# A minibinder against a Butyrivibrio inorganic pyrophosphatase

The target is an inorganic pyrophosphatase, an enzyme that hydrolyzes pyrophosphate, from an unclassified Butyrivibrio. The sequence used may cover only one domain.

Target sequence: MRKEHRDPDYSDIIGKLVNCKMDRPLGSTHPRFPQMVYPVNYGYVEGIFAGDGAEQDIYLLGINEPVEEYFGRVVAVYHRLNDNEDKWIVVPDGYEITEKEILDQISFQERFFEGELYM

The starting binder has 63 residues, forming three helices and a short C-terminal tail: DHAFRRWYAKLTPRKRRIDRLYAAIVDALQEIKERSGSPLVRAIVDAIKRTLVEIAIGILLPH

Co-folded model of the target and the binder:
Amino acid sequence: MRKEHRDPDYSDIIGKLVNCKMDRPLGSTHPRFPQMVYPVNYGYVEGIFAGDGAEQDIYLLGINEPVEEYFGRVVAVYHRLNDNEDKWIVVPDGYEITEKEILDQISFQERFFEGELYM
Amino acid sequence: DHAFRRWYAKLTPRKRRIDRLYAAIVDALQEIKERSGSPLVRAIVDAIKRTLVEIAIGILLPH
Repeated sequence: MRKEHRDPDYSDIIGKLVNCKMDRPLGSTHPRFPQMVYPVNYGYVEGIFAGDGAEQDIYLLGINEPVEEYFGRVVAVYHRLNDNEDKWIVVPDGYEITEKEILDQISFQERFFEGELYM
Repeated sequence: DHAFRRWYAKLTPRKRRIDRLYAAIVDALQEIKERSGSPLVRAIVDAIKRTLVEIAIGILLPH
């Protein structure tokens, strides 16, 4: 028996294996703000679309070098409270990561937004 | 190229106009800096650009 509740449900997403492409790989800068350096690989899942109509954005954590493409596992979703956008957290399959480690690594960009992490 | 298109696509038309103004101001400031032989002028331009970037980030957002 399922109760209706207000929290988003990411059960169909968390645990999923996805092929990611990095348009802002580790060490690159934001395409408008060159002062903003990406300390992690950032990109998207090709062919999966978010609520804003764009391809689904992801952070690739656990890979400490720039990569152009990576096949990894979604372990969490960062849900922005004021935005029609979620950010998926992707890691190497079998890689363990804590909520604190995720939040620390994405704060360089997510500090401009309000959001909650779902694991 | 692709990163810019993905970021720019998320802007409303109003924010795209703000982005064009921002880019024009940054270009003008950079030109002033490049033509100047004064370290003081260059330092002032850099300080203005840093402030402008912080304002622009707050309006346009990095996504």

The site on the target combines a loop running from His30 to Met36, a hydrophobic patch at Phe112 and Phe113, and a charged region including Asp23, Asp57 and Glu85. Every structure and binding outcome here comes from computation, not experiment.

Each mutant is made from the working design, the best binder so far, and compared with it. Mutations carry forward only when a mutant becomes the working design.

## Helices 2 and 3 at the target loop

The first mutant combines D19Y and Y22W, and it scores far below the starting design. Originally, the binder's Asp19 forms a salt bridge with the target's Arg32, while its Tyr22 rests against Arg32 and Phe33. The mutant cannot be placed on the target with confidence. Lost charge pairing and added bulk are both plausible causes.

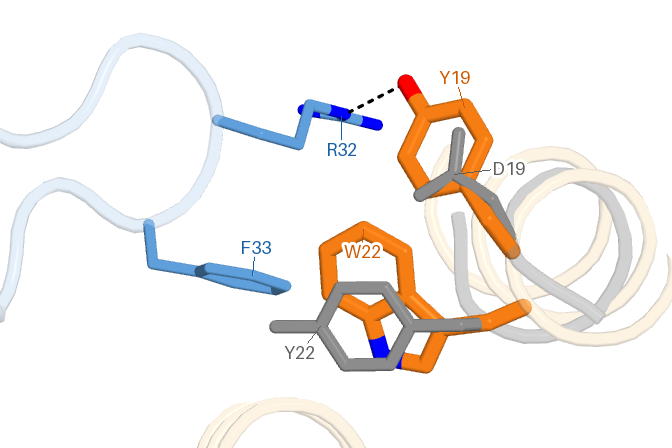
D19Y and Y22W beside the target's Arg32 and Phe33, with old side chains gray, new ones orange and target residues blue. Only one of the repeated predictions is pictured each time, with dashes for its possible hydrogen bonds; the discussion ignores those that don't recur across predictions.

V53A scores above the starting design and becomes the working design. In helix 3, Val53 lies against the target's Gln35, whereas alanine only grazes Gln35 and Phe33. The contacts do not explain the gain, though alanine's greater helix propensity may contribute.

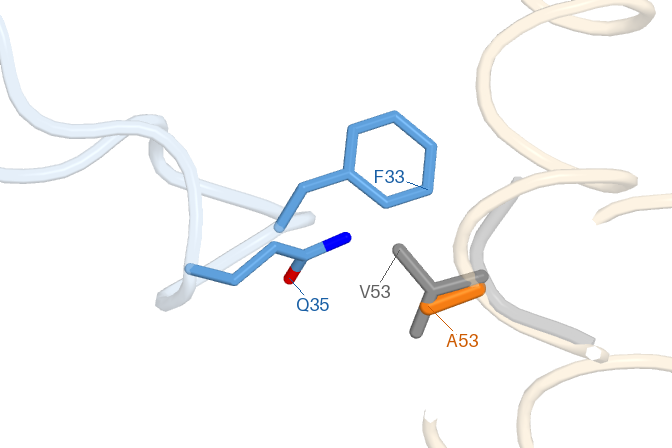
V53A near the target's Phe33 and Gln35.

## The tail and the hydrophobic patch

With D19E and P62E, the mutant scores far below the working design. Glu19 keeps the salt bridge to the target's Arg32, but the tail changes greatly. Pro62 nestles against the target's Met36, Gln109, Phe112 and Phe113, with its backbone hydrogen-bonded to Arg24 and His30. Glu62 gives up this seat and merely brushes the target's Arg80, Asp83 and Phe113. The tail is the likelier culprit, although the mutations are not separated here.

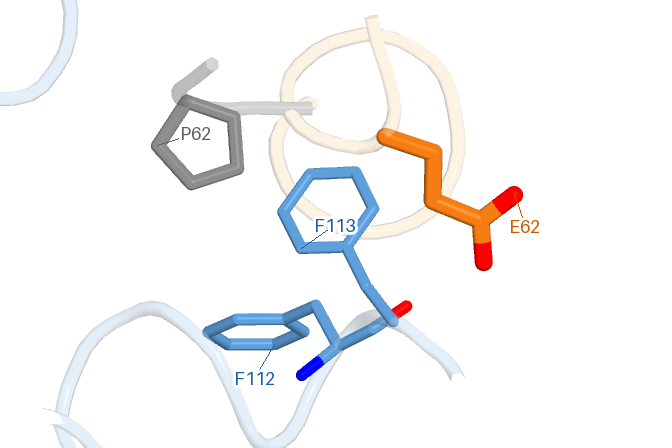
P62E near the target's Phe112 and Phe113, with the old binder laid onto the new pose.

L61F scores below the working design. Leucine and phenylalanine both meet the target's Phe113, so the larger ring buys no new partner, and the contacts leave the decline unexplained.

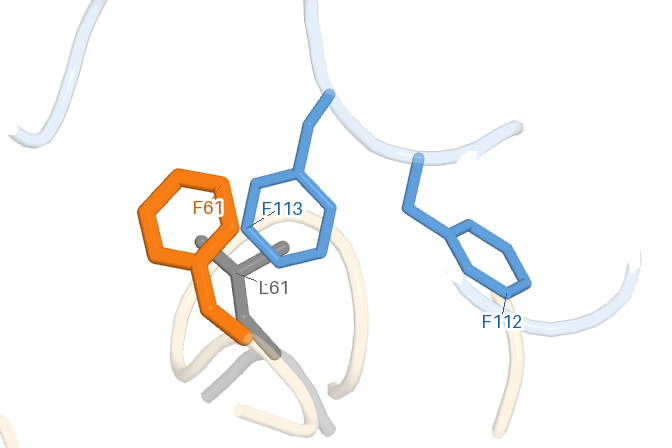
L61F beside the target's Phe112 and Phe113.

Pairing K10E with L61R puts the score far below that of the working design. In helix 1, Lys10 forms salt bridges with the target's Asp57 and Glu85, despite the nearby like charge of Lys87. Leu61 contacts the target's Phe113. No reliable binding position emerges for the mutant. Glutamate facing acids could be responsible, as could arginine replacing a hydrophobic contact.

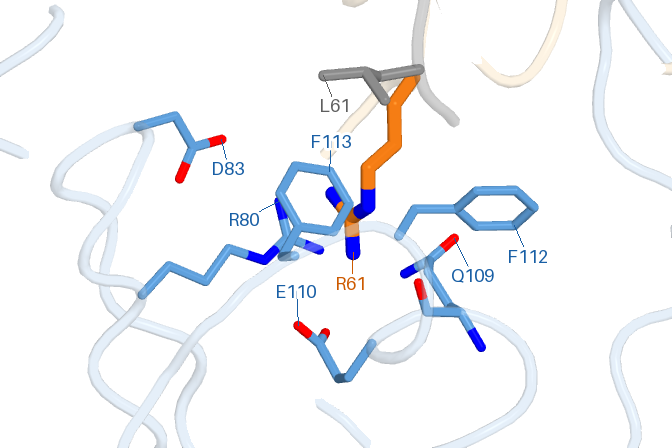
L61R near the target's Gln109, Phe112 and Phe113, with the mutant laid onto the earlier design's pose.

D1N with L60M scores about level with the working design. The binder's first residue only skims the target's Pro31 in either form. At the end of helix 3, methionine takes over leucine's contact with the target's Phe33, as suits a similarly sized hydrophobic side chain.

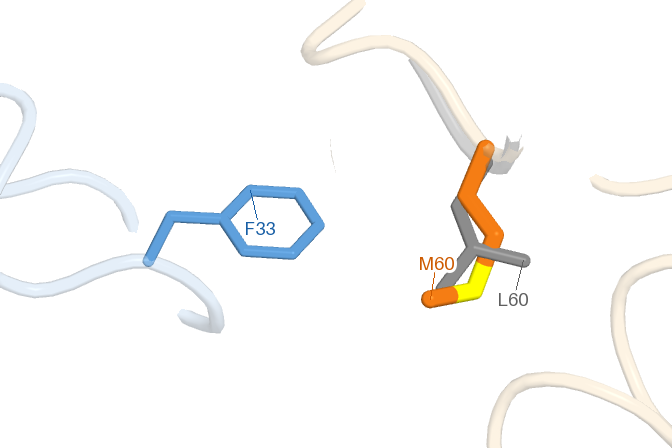
L60M against the target's Phe33.

## Around the target's phenylalanines

The Y22L and I57E mutant scores below the working design. Leu22 loses the tyrosine's contact with the target's Phe33 and hardly reaches Arg32. In helix 3, Ile57 sits against the target's Phe33 and Phe112. Glu57 keeps both neighbors and adds a hydrogen bond to Gln35, but places a charge beside nonpolar rings. Either mutation could account for the loss.

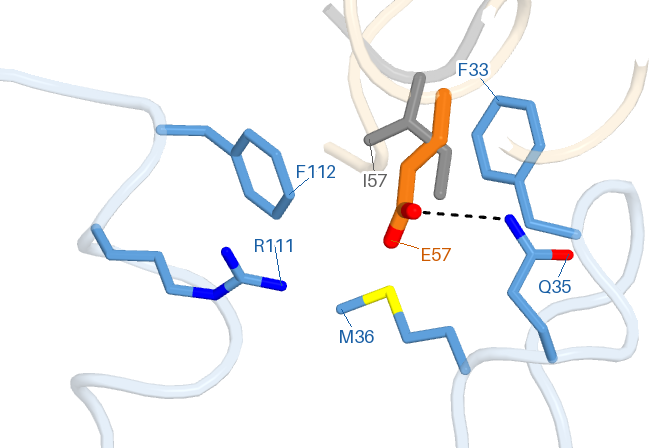
I57E among the target's Phe33, Gln35 and Phe112.

Together, A3R and I57H score far below the working design. In helix 1, Arg3 retains alanine's contacts with the target's Asp23 and Pro31 and adds a hydrogen bond to the Asp23 backbone. His57 touches the target's Met36 as well as Phe33 and Phe112, while the binder's Pro62 loses Phe113. Added contacts evidently do not guarantee a better fit, and the blame cannot be divided.

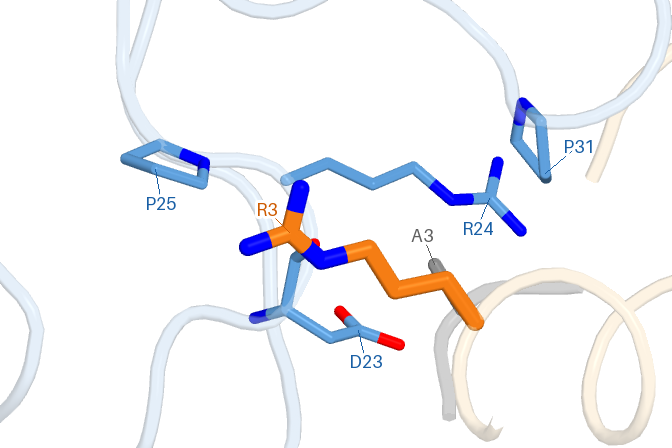
A3R near the target's Asp23, Arg24 and Pro31.

A23W plus I57F also scores below the working design. In helix 2, Trp23 leans on the target's Arg32, which alanine scarcely reaches, and Phe57 adds the target's Met36 to isoleucine's partners. Meanwhile, the binder's Tyr22 loses contact with the target's Arg32, and its Ala56 with Phe33. The large rings may displace their neighbors.

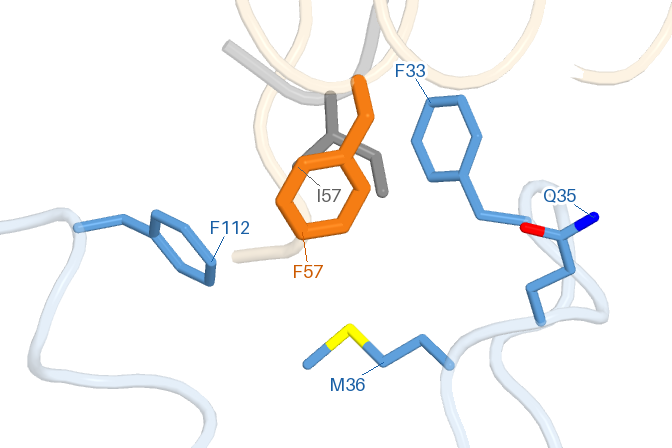
I57F among the target's Phe33, Met36 and Phe112.

For P62S, the score falls far below that of the working design. Serine loses proline's hydrophobic seat and backbone hydrogen bonds, making only glancing contact with the target's Asp83 and Phe113. The binder's His63 also loses its hydrogen bond to the target's Tyr42. This single mutation echoes the Glu62 mutant, suggesting that proline's rigid, nonpolar ring both fills the patch and positions the tail.

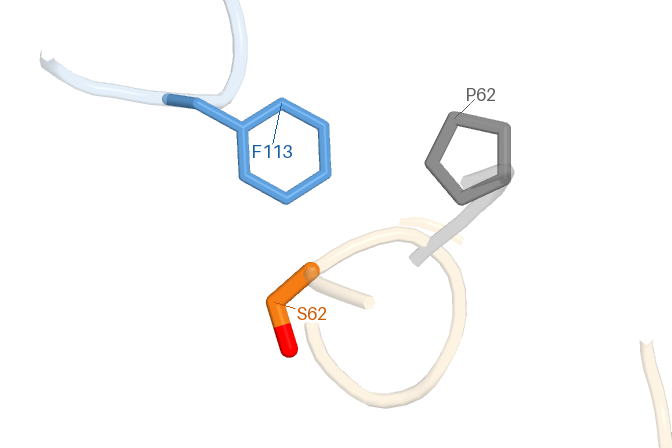
P62S near the target's Phe113, with the old binder laid onto the new pose.

## Helices 1 and 3 along the target loop

The mutant carrying F4M and A53L scores far below the working design. Phe4 touches the target's Pro31 and Arg32, but methionine keeps only Pro31. Leu53 makes fuller contact than alanine with the target's Phe33 and Gln35, yet the binder's Trp7 loses Phe33 and its His2 loses a hydrogen bond to the target's Tyr44. Helix 1 appears less well seated, though either mutation might cause this.

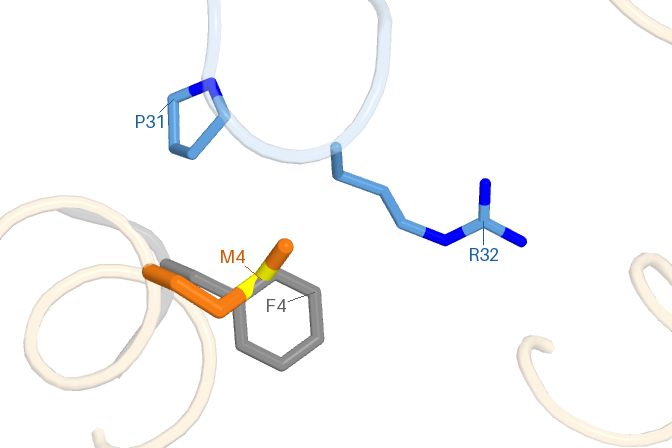
F4M beside the target's Pro31 and Arg32.

Combining L21R and A53E lifts the score above that of the working design, and this mutant takes its place. Position 21 in helix 2 has no lasting target contact before or after. Unlike alanine, Glu53 settles against the target's Phe33 and Gln35 and hydrogen-bonds to the Gln35 backbone. The binder's Arg50 gains a backbone hydrogen bond with that same glutamine. Glutamate's reach and polar tip offer a plausible explanation, but Arg21 may help indirectly.

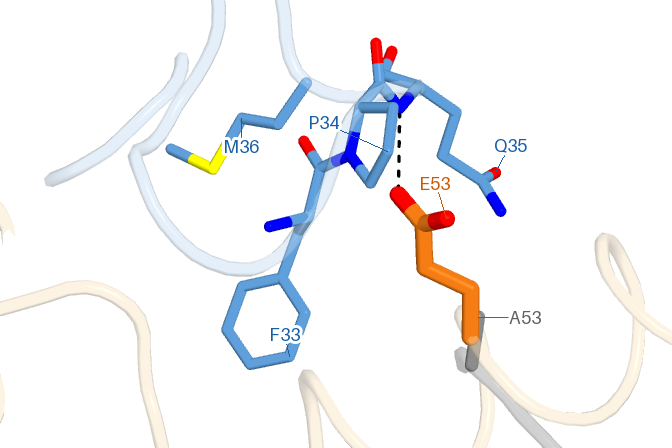
A53E beside the target's Phe33, Pro34, Gln35 and Met36.

E54D leaves the score about unchanged. Both acids have only slight contact with the target's Gln35, so shortening this helix 3 side chain seems to matter little.

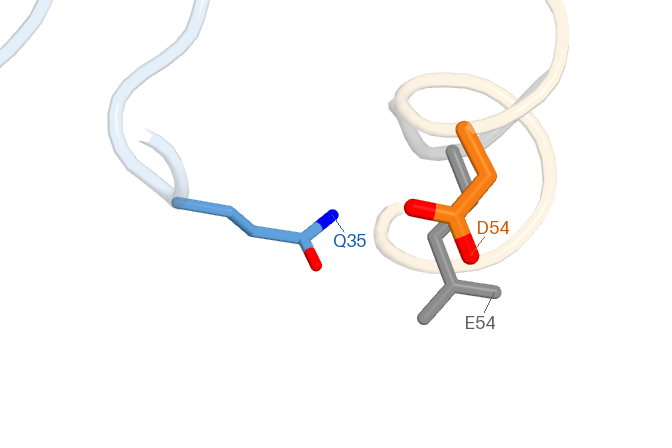
E54D near the target's Gln35.

I57G scores far below the working design. Glycine leaves the target's Phe33 and Phe112 almost untouched where isoleucine fits against them, and the binder's Arg50 and Glu53 lose their hydrogen bonds to the target's Gln35. Removing the side chain probably leaves a gap, and glycine may also loosen the helix.

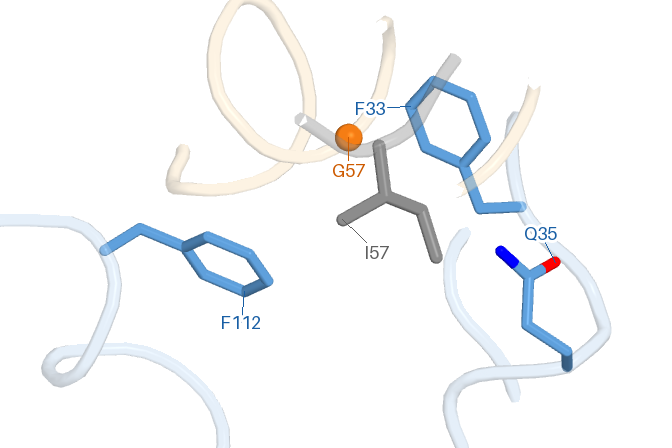
I57G near the target's Phe33, Gln35 and Phe112.

W7Y scores roughly even with the working design. In helix 1, tyrosine keeps tryptophan's contacts with the target's His30 and Arg32 but loses Phe33. The binder's Pro62 sheds its backbone hydrogen bonds, while its Ala3 and His63 gain backbone bonds with the target's Arg24. These changes may offset one another.

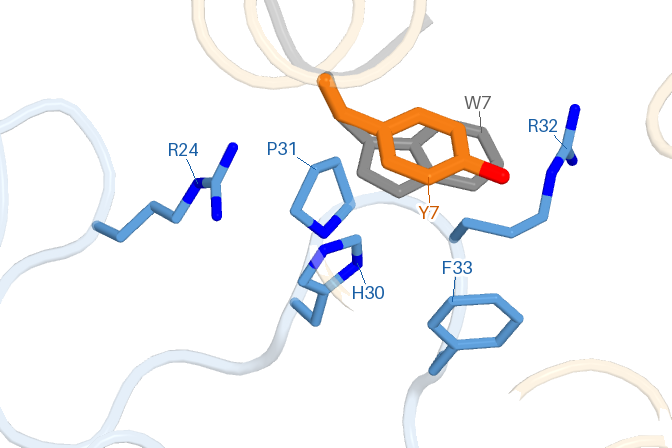
W7Y beside the target's His30, Arg32 and Phe33.

With E53D, the score drops below that of the working design. Aspartate still touches the target's Gln35 but loses Phe33 and the hydrogen bond to the Gln35 backbone. The bond from the binder's Arg50 disappears too. Since charge is unchanged, glutamate's advantage over aspartate probably lies in its reach or its greater helix propensity.

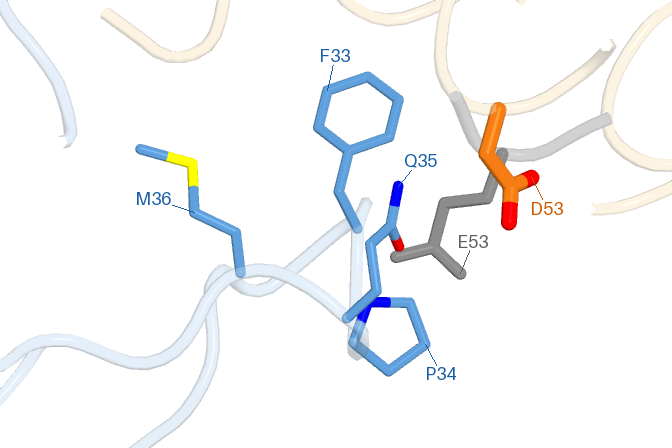
E53D beside the target's Phe33 and Gln35.

E54V makes no appreciable difference to the score. Valine, like glutamate, stays at the fringe of the target's Gln35, suggesting that this position needs no charge.

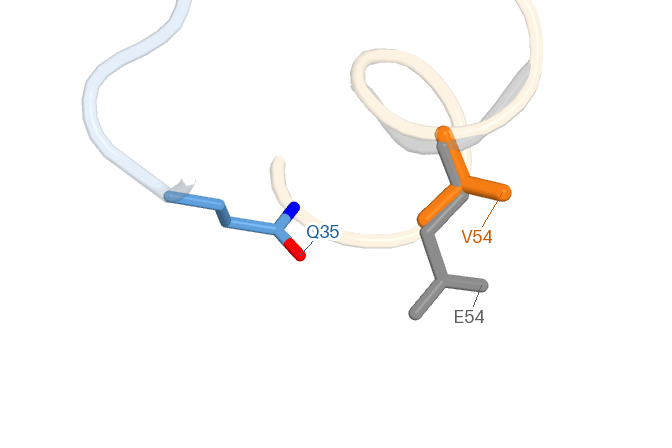
E54V near the target's Gln35.

## The binder's C-terminal segment

H63F scores below the working design. His63 hydrogen-bonds to the target's Asp83, makes backbone hydrogen bonds with Tyr42 and Lys87, and touches Phe113. Phenylalanine instead lies among the target's His30, Phe33, Met36, Gln109, Phe112 and Phe113. This broader packing apparently fails to repay the lost polar anchoring.

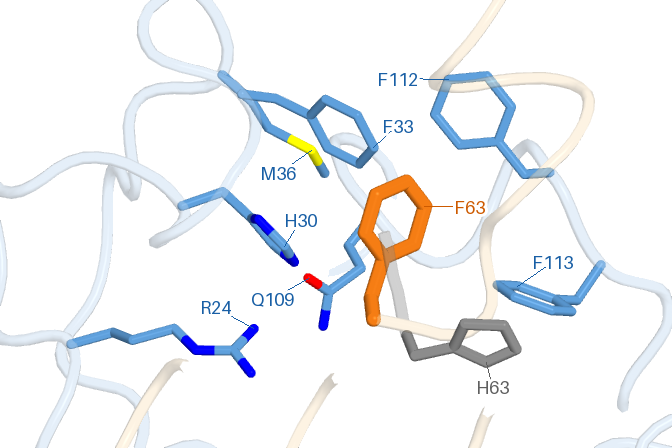
H63F among the target's His30, Phe33, Met36, Phe112 and Phe113.

On its own, L60M scores on a par with the working design. Methionine again preserves the contact with the target's Phe33, so either hydrophobic side chain seems to serve.

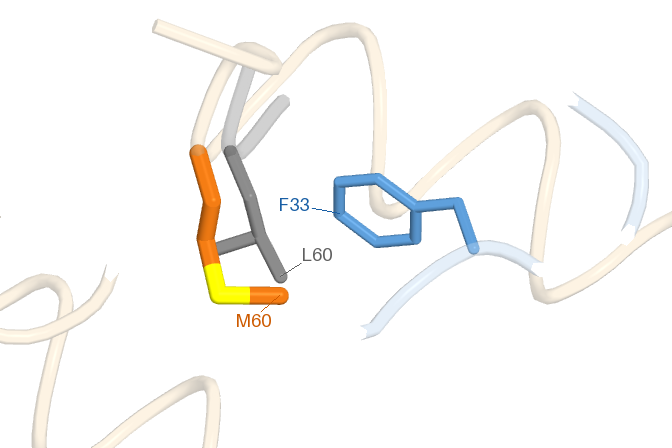
L60M beside the target's Phe33.

## What this target asks of a binder

The best design is the L21R and A53E mutant, which differs from the start by L21R and V53E. It scores far above the starting design, and its interface is predicted with confidence.

Final sequence: DHAFRRWYAKLTPRKRRIDRRYAAIVDALQEIKERSGSPLVRAIVDAIKRTLEEIAIGILLPH

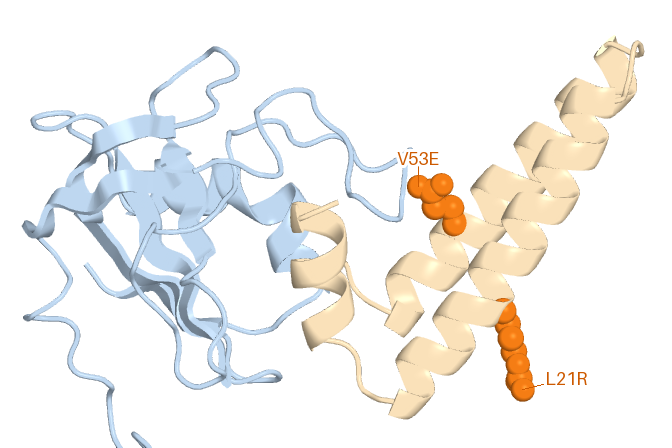
The final complex, with the target pale blue, the binder pale orange and the side chains that differ from the start as orange spheres.

The predictions favor a binder that meets the target's phenylalanines with well-fitted hydrophobic side chains: Ile57 against Phe33 and Phe112, Leu61 against Phe112 and Phe113, and Pro62 seated beside Met36. At the polar margins, they favor the binder's His63 for anchoring the tail and its Glu53, in the company of Arg21, for reaching the target's Gln35 backbone.

The best model also keeps the binder's positive Arg6 and Lys10 facing target acids, and its Asp19, Phe4 and Tyr22 around the target's Arg32. Arg6 is never mutated and the others change only in pairs, so their individual importance is less certain.

There is predicted latitude on the binder for tyrosine at 7, aspartate or valine at 54, and methionine at 60. The predictions argue against replacing Pro62 with a polar residue, emptying position 57, shortening Glu53 to aspartate, or putting phenylalanine at 61 or 63. Paired mutants add a weaker warning against charged or aromatic side chains at 57 and an acid at 10.